# Varying a minibinder against an actinomycete luciferase domain-containing protein

Target, a luciferase domain-containing protein from Actinomycetes: MAVDLSVLPPRKGPRPETTGREIPHDQLEDFSPPEIRDALVERAQRLPGVFTSPSLVSEPGSLALRLNRSNRPFLAFLHPSVDEFGHIHRSGFMHLAVPVEALPALTELGWIEPHPITRRAEFPDSIVMLYAPRDEDELEVAFTVLQASYEQAVA

Starting minibinder, 67 residues: QILSLKEFNQLYAKYAKEIDGILQKYDDAVEKGGIPYKDAVHQQRKDFEKLMDENPEDALDLQFFLI

Modelled complex:
């Protein structure tokens, strides 16, 4: 069942500093407390069919969220050649493919920015940074977005 | 066009020492050397840019390792 992401609360405070249009694309402040990042990982690992490993396409400490399927929708994964639909960085932010119809709402609400790799046509336009959750309320938002990404990846 | 899984693995194998070396260097510097994370990120970017400049035929594909 698709989740309506436009009803999420707006992110509090100013947008965190990021590397913006640079690759590697990183959030530079407002990191998750360790217990919040651990809770996000635990919830991600409970999603049916998801398995995790160190990411081969991201920085050290990033945990890849993977699904074993033979036919991967282009918009639902980080690239056609990988089974990774998102990854959680050491500091708690994520890169993940999200439903493209949700991009305007999530941007307006202050939760995401585009991944600069999406300027390249072979990467799906769905790839975003989701800012690191700072507390339990933001963890609920982050997991709701992750769940929508997951639902599109398994469909 | 779009790299297959086999082509992706071949690309990684071609540059494995360089990629792993860059990633490990800055991970070690943050974890053991105490440099600010922001500085490590900027220096890592410069090292990847140099690798891409030195290998223009693969430069666009090397960004696969920086998602």
């Amino acid at each position: 069942m698709a989740v309506d992401l436009s009803v999420l609360p707006p992110r509090k405070g100013p947008r965190p500093e990021t590397t913006g249009r640079e690759i590697p694309h990183d959030q530079l402040e407002d990191f998750s407390p360790p217990e919040i990042r651990d809770a996000l990982v635990e919830r991600a690992q409970r999603l049916p069919g998801v398995f995790t490993s160190p990411s081969l396409v991201s920085e050290p400490g990033s945990l890849a969220l993977r699904l074993n399927r033979s036919n991967r929708p282009f918009l639902a994964f980080l690239h056609p050649s990988v089974d990774e639909f998102g990854h959680i960085h050491r500091s708690g932010f994520m890169h993940l493919a999200v439903p493209v119809e949700a991009l305007p709402a999530l941007t307006e609400l202050g939760w995401i920015e585009p991944h600069p790799i999406t300027r390249r046509a072979e990467f799906p336009d769905s790839i975003v940074m989701l800012y690191a959750p700072r507390d339990e309320d933001e963890l609920e938002v982050a997991f709701t977005v992750l769940q929508a990404s997951y639902e599109q990846a398994v469909a | 066009q779009i790299l297959s899984l086999k082509e992706f693995n071949q690309l990684y194998a071609k540059y494995a020492k360089e990629i792993d070396g860059i990633l490990q260097k800055y991970d070690d510097a943050v974890e053991k050397g105490g440099i600010p994370y922001k500085d490590a990120v900027h220096q890592q970017r410069k090292d990847f840019e140099k690798l891409m400049d030195e290998n223009p035929e693969d430069a666009l594909d090397l960004q696969f390792f920086l998602i």

The site consisted mostly of target loops, mixing charged residues (E17, E22, D26, E59, R90, R120) with nonpolar ones (I23, P24, V57, F123). The binder met it with three helices. On helix 1, D27 formed a salt bridge with target R90. On helix 2, K38 and R45 paired with target E17 and E22. Helix 3 and the C-terminal tail lay against target H79, I117, F123 and V57.

All structures and binding changes here were predicted by computation, and none was observed experimentally. Each mutant was compared with the parent sequence, meaning the best design up to that point. Residues belong to the binder unless marked as the target's.

## 1. F8S/R45Q

With F8S/R45Q, predicted affinity fell. F8 on helix 1 had rested against target V57, while R45 on helix 2 had contacted target I23 and P24 and paired with target E22. The mutant could not be placed reliably on the target, and the effects of its two substitutions could not be separated.

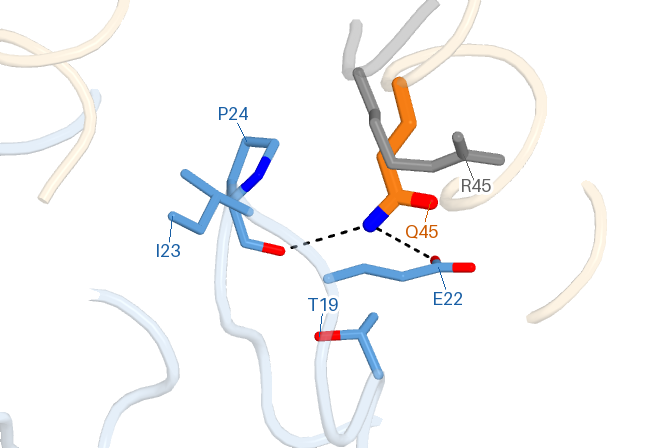
R45Q beside target T19, E22, I23 and P24, with the old side chain in gray, the new one in orange and target residues in blue. Throughout, dashed lines are the polar contacts of just the one model drawn; the text follows the consensus of the predictions, so the two can differ.

## 2. S4T/D61Y

S4T/D61Y underperformed in silico. S4, in the N-terminal loop, had only grazed target S81, as D61 on helix 3 had target R120. No dependable complex emerged, and such faint contacts did not explain the decline.

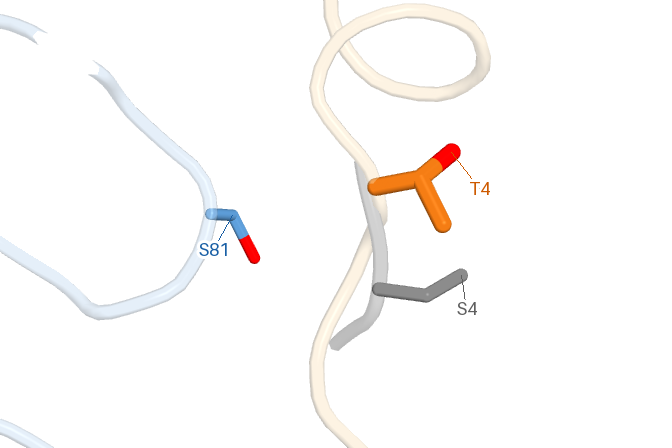
S4T next to target S81.

## 3. I2Y

I2Y left predicted binding about the same. In the N-terminal loop, isoleucine had touched target P80, and the larger tyrosine also reached target H79 and E122. The wider contact brought no clear benefit, so I2 stayed.

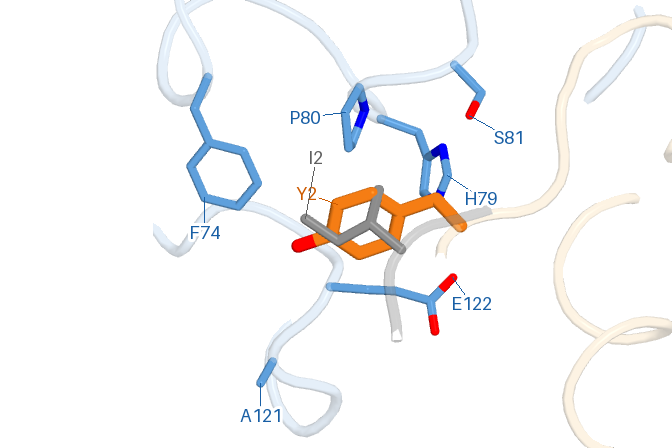
I2Y among target F74, H79, P80, S81, A121 and E122.

## 4. L60E/I67N

L60E/I67N was predicted to bind more weakly. L60 on helix 3 had hydrogen-bonded to target R120 through its backbone. The terminal I67 had nestled against target V57 and F123, with backbone hydrogen bonds to target V57 and H87. Polar asparagine plausibly suited that greasy patch poorly, but the mutant's placement was uncertain and L60E may have contributed.

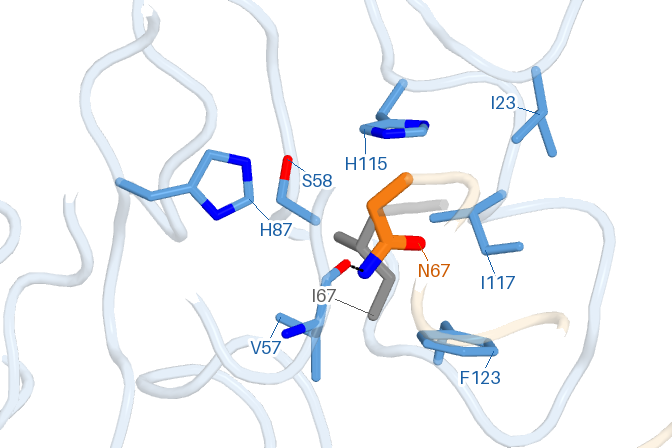
I67N with target residues including V57, H87, I117 and F123.

## 5. V41N

V41N was disfavored by the calculation. Valine on helix 2 had sat against target D26, and the mutant gave no trustworthy binding geometry. Asparagine is more polar and a poor helix former, either of which might have mattered in this background.

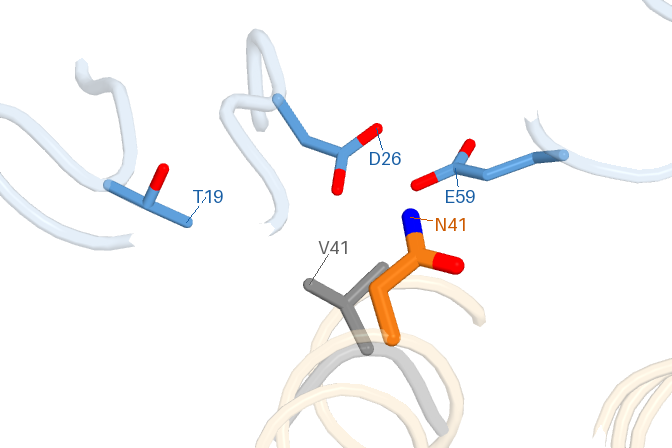
V41N laid onto the parent's pose, near target T19, D26 and E59.

## 6. S4A

For S4A, predicted binding was weaker. Serine's marginal contact with target S81 offered little explanation, and the new complex was too uncertain to interpret. A serine hydroxyl can stabilize a loop or cap the start of a helix, so S4 may have supported the binder's own shape.

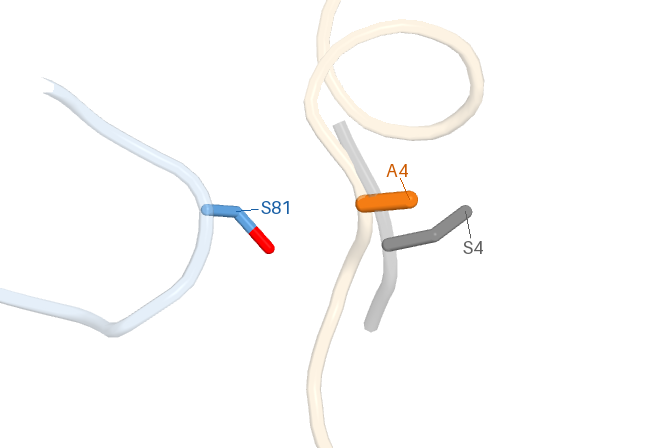
S4A alongside target S81.

## 7. D61K/I67M

D61K/I67M lowered predicted affinity. The first substitution put a positive charge where aspartate had skirted target R120. The second replaced the branched side chain against target V57 and F123 with a flexible one. Repulsion or a looser fit could have been responsible, but there was no reliable structure to distinguish them.

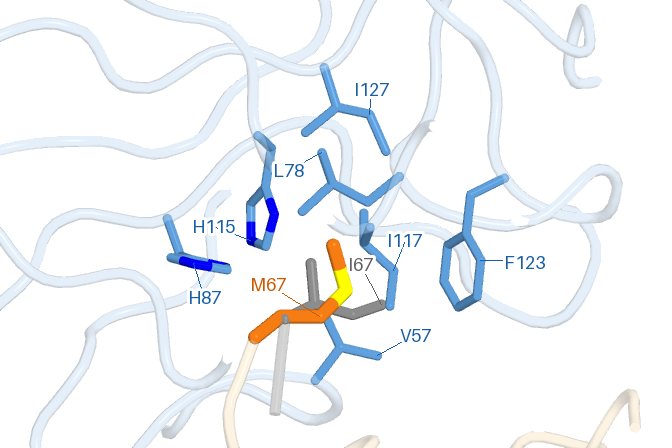
I67M with target residues including V57, L78, H115, I117 and F123.

## 8. F8L/R45Q

F8L/R45Q outperformed the start in silico and became the parent sequence. L8 gave up the contact with target V57 and only brushed target S81 and V82. Q45 traded the salt bridge for hydrogen bonds to target E22 and the backbone of target P24, and also touched target T19.

Mutant 1 differed only in having serine at position 8. Alongside Q45, leucine was therefore preferred there, perhaps because helix 1 needed nonpolar bulk.

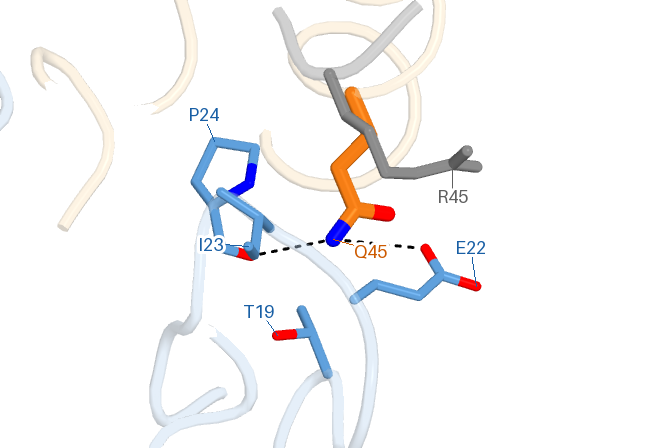
R45Q facing target T19, E22, I23 and P24.

## 9. Y37D/F65K

Y37D/F65K weakened predicted binding. Y37 on helix 2 had leaned on target F31, whereas aspartate found no lasting partner. On helix 3, K65 gained a hydrogen bond to the backbone of target L56, but Q63 and I67 lost theirs to target R120 and H87. The losses apparently outweighed the gain, though neither substitution was tested alone.

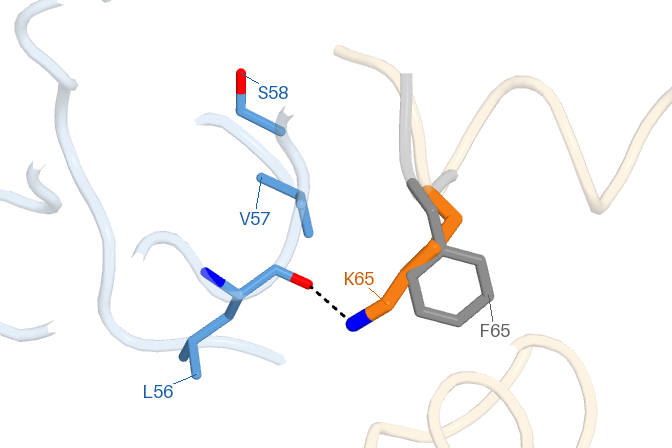
F65K near target L56, V57 and S58.

## 10. N9K/V41N

N9K/V41N made no appreciable difference to predicted affinity and was not kept. Position 9 on helix 1 lost a glancing contact with target L56. N41 still touched target L28 and now hydrogen-bonded to target D26. V41N had been disfavored in mutant 5, so its effect seemed to depend on the newer parent sequence or on N9K.

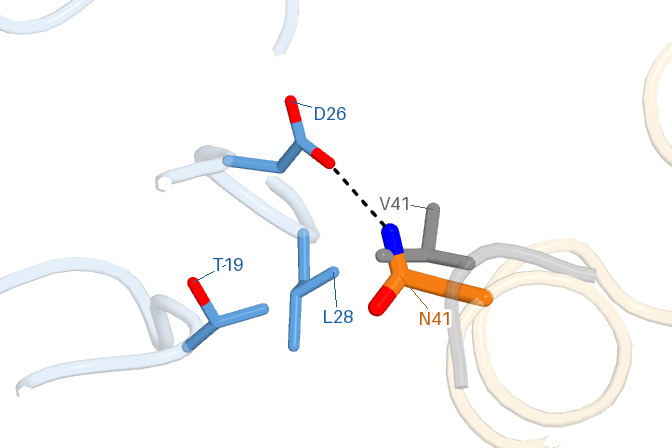
V41N with target T19, D26 and L28.

## 11. F64N/I67Y

With F64N/I67Y, predicted affinity fell sharply. F64 on helix 3 had pressed against target H79 and F123, and I67 had fitted among target V57, H87, H115 and F123. No credible bound arrangement remained. Tyrosine may have been too bulky for that recess, and asparagine too short to reach the partners of F64.

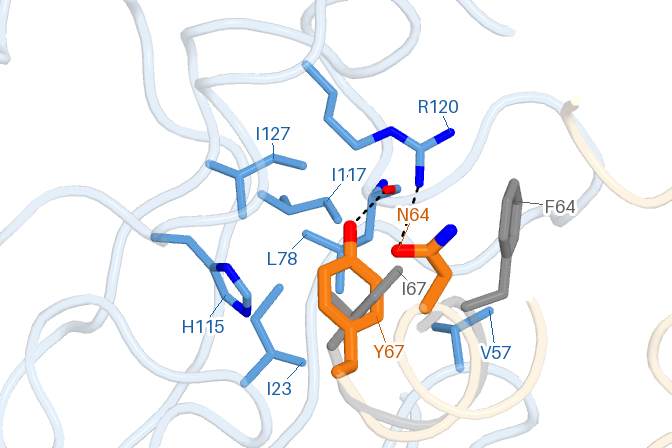
I67Y and F64N with target residues including V57, H115, I117 and R120.

## 12. Y26L

Y26L was roughly neutral in the calculation, leaving the parent sequence in place. Tyrosine on helix 1 had made no consistent target contact, and leucine only just reached target E59. A hydrocarbon side chain had little to offer that carboxylate.

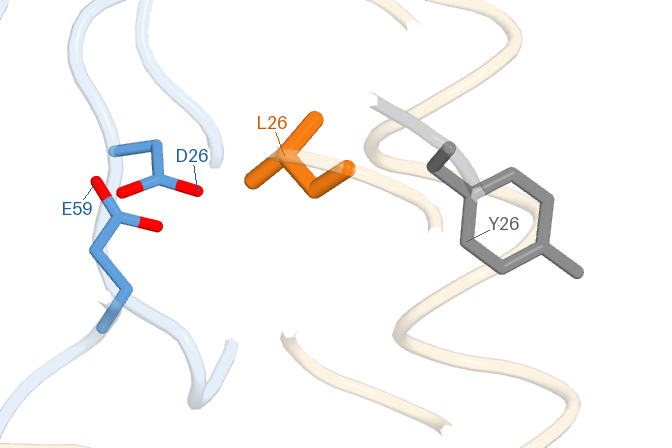
Y26L near target D26 and E59.

## 13. L3R/V41F

L3R/V41F underperformed in silico. In the N-terminal loop, R3 retained the backbone hydrogen bond to target S81, while F41 met target D26 and L28 as valine had. These unchanged partners left the result unexplained.

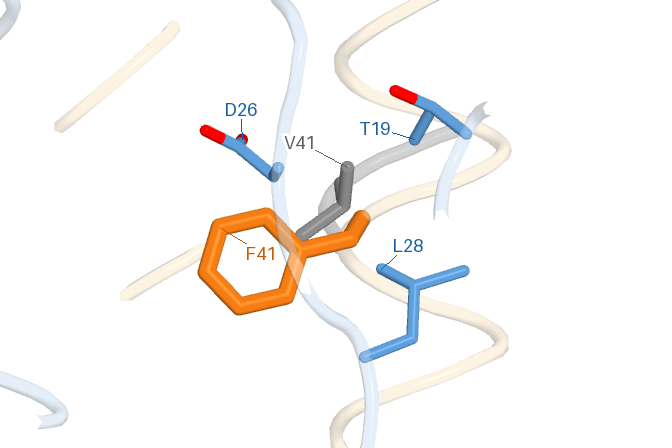
V41F beside target T19, D26 and L28.

## 14. Y26R

Y26R was predicted to bind much more tightly and was carried forward. Where tyrosine had lacked a steady partner, arginine formed a salt bridge with target E59, despite lying near the like charge of target R90. Contacts shifted elsewhere too, with I2 reaching target F123 and L8 reaching target H79. Since leucine had changed little here, the gain probably came from arginine's charge and reach more than from removing the ring.

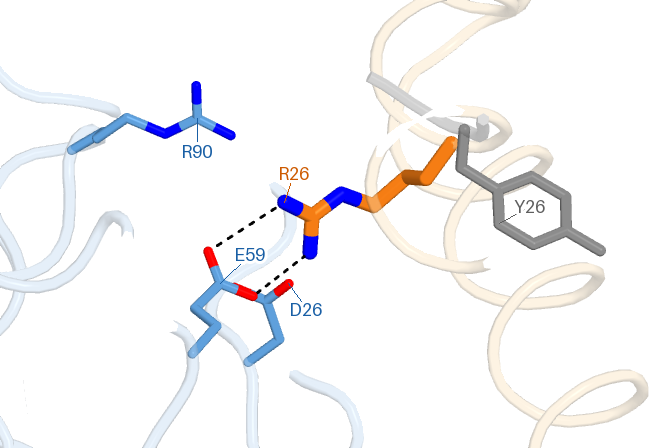
Y26R with target D26, E59 and R90.

## 15. R26Y/D27A

R26Y/D27A was strongly disfavored by the calculation. It removed neighboring salt bridges on helix 1, from R26 to target E59 and from D27 to target R90, and neither replacement held a contact. Undoing Y26R could by itself account for a large drop, so the contribution of D27 remained unresolved.

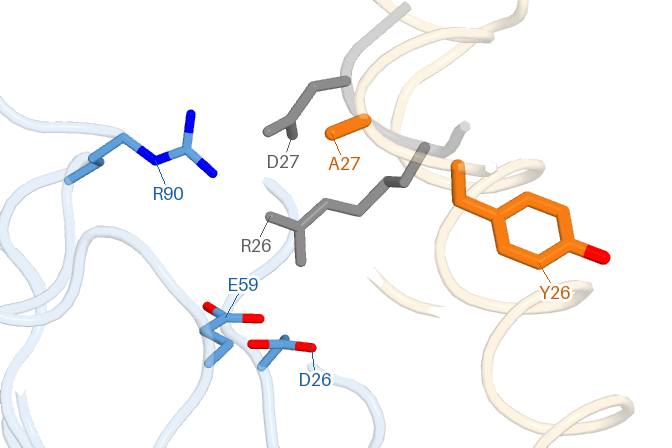
R26Y and D27A opposite target D26, E59 and R90.

## 16. Q45N/F64Q

With Q45N/F64Q, predicted affinity rose, and both substitutions entered the parent sequence. Q45 had by now retained only faint contacts, whereas the shorter N45 hydrogen-bonded to target E22 and the backbone of target P24. Q64 stayed against target H79 and F123 and added a hydrogen bond to that histidine. Q63 also bonded to target R120 again. Well-placed amides seemed to suit these partly polar surfaces, although neither substitution could be credited alone.

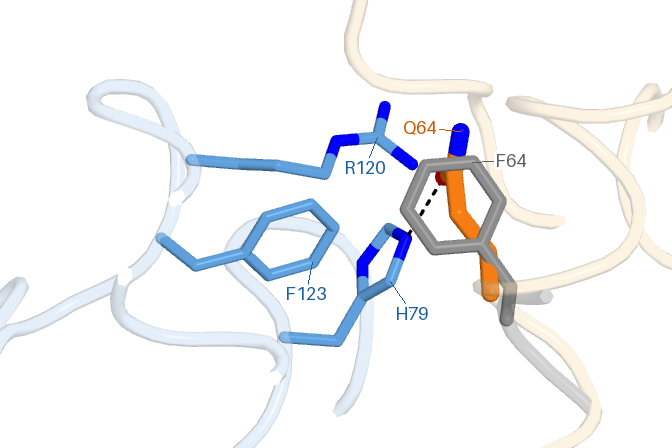
F64Q among target H79, R120 and F123.

## 17. H42N/L60Q

H42N/L60Q performed about as well as the parent sequence in silico and was set aside. N42 on helix 2 lost light contacts with target E17 and L28. Q60 preserved leucine's interactions with target R120 and added a side-chain hydrogen bond to it. Such bonds compete with water, which may be why the extra one brought no net advantage.

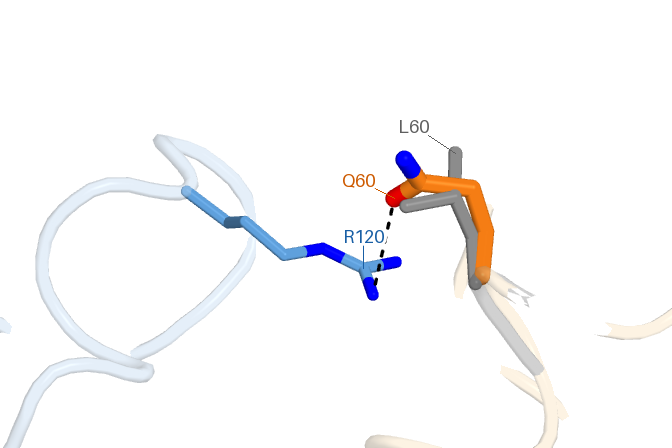
L60Q next to target R120.

## 18. E49K/F65L

For E49K/F65L, predicted binding was stronger, and the pair was retained. Position 49 on helix 2 had no persistent target contact before or after, and L65 skimmed target L56 through E59 as phenylalanine had. Elsewhere, Q44 gained a hydrogen bond to target D26. Direct contacts did not explain the gain, though a more positive helix 2 might have complemented the acidic target loop it faced.

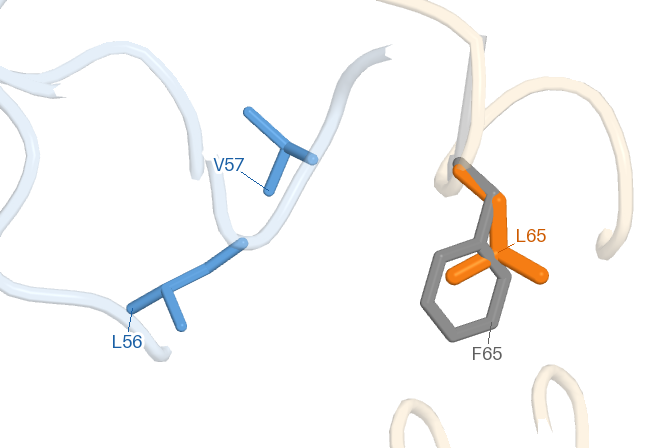
F65L near target L56 and V57.

## 19. L5R/I67H

L5R/I67H was predicted to bind more weakly and was dropped. R5 on helix 1 reached target L56 but approached the positive target R66. H67 kept the backbone bond to target V57, yet lost contact with target F123 and the hydrogen bonds to target H95 and H115. Its neighbor L66 also lost its hold on target P24 and V57. Repulsion, a loosened tail or both could have been the cause.

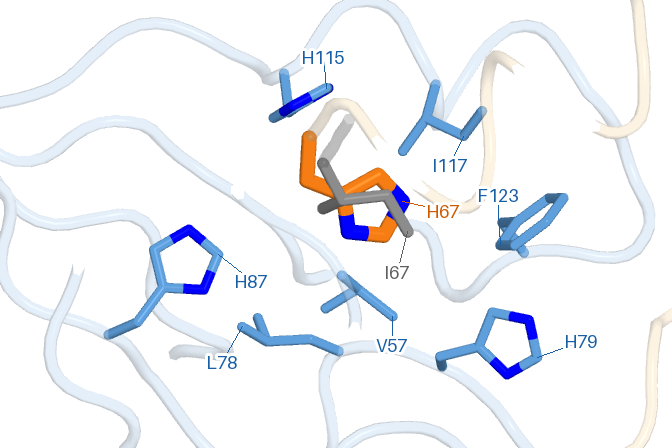
I67H with target residues including V57, L78, H115, I117 and F123.

## The best design

Mutant 18 was the best overall, with far stronger predicted binding than the start and a confidently modelled interface. It carried F8L/Y26R/R45N/E49K/F64Q/F65L.

Final sequence: QILSLKELNQLYAKYAKEIDGILQKRDDAVEKGGIPYKDAVHQQNKDFKKLMDENPEDALDLQQLLI

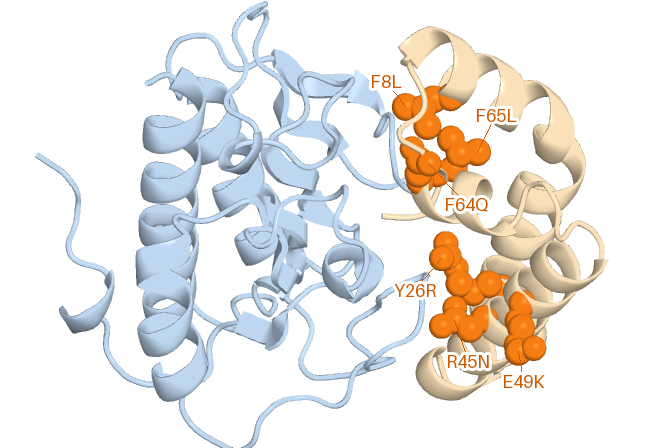
The final complex, with the target in pale blue, the binder in pale orange and side chains that differ from the start as orange spheres.

## What this target wants from a binder

The predictions favored matched charges on helix 1, above all arginine at position 26 opposite target E59. The best design also kept acidic D27 against target R90 and basic K38 against target E17 and E29, though neither was tested alone.

At the partly polar surfaces, they favored a pair of amides: N45 for target E22 and P24, and Q64 for target H79. Nonpolar contacts came from L8, Y37, V41 and the tail, where I67 lay against target V57, I117 and F123 while its backbone made hydrogen bonds. K49 and L65 were favored together, for reasons that remained unclear.

The calculations argued against replacing I67, since every such mutant underperformed, although each carried a second substitution. They also disfavored alanine at position 4, serine in place of leucine at position 8, and the combinations containing D37 or F41. An added contact or hydrogen bond was not in itself enough to raise predicted affinity.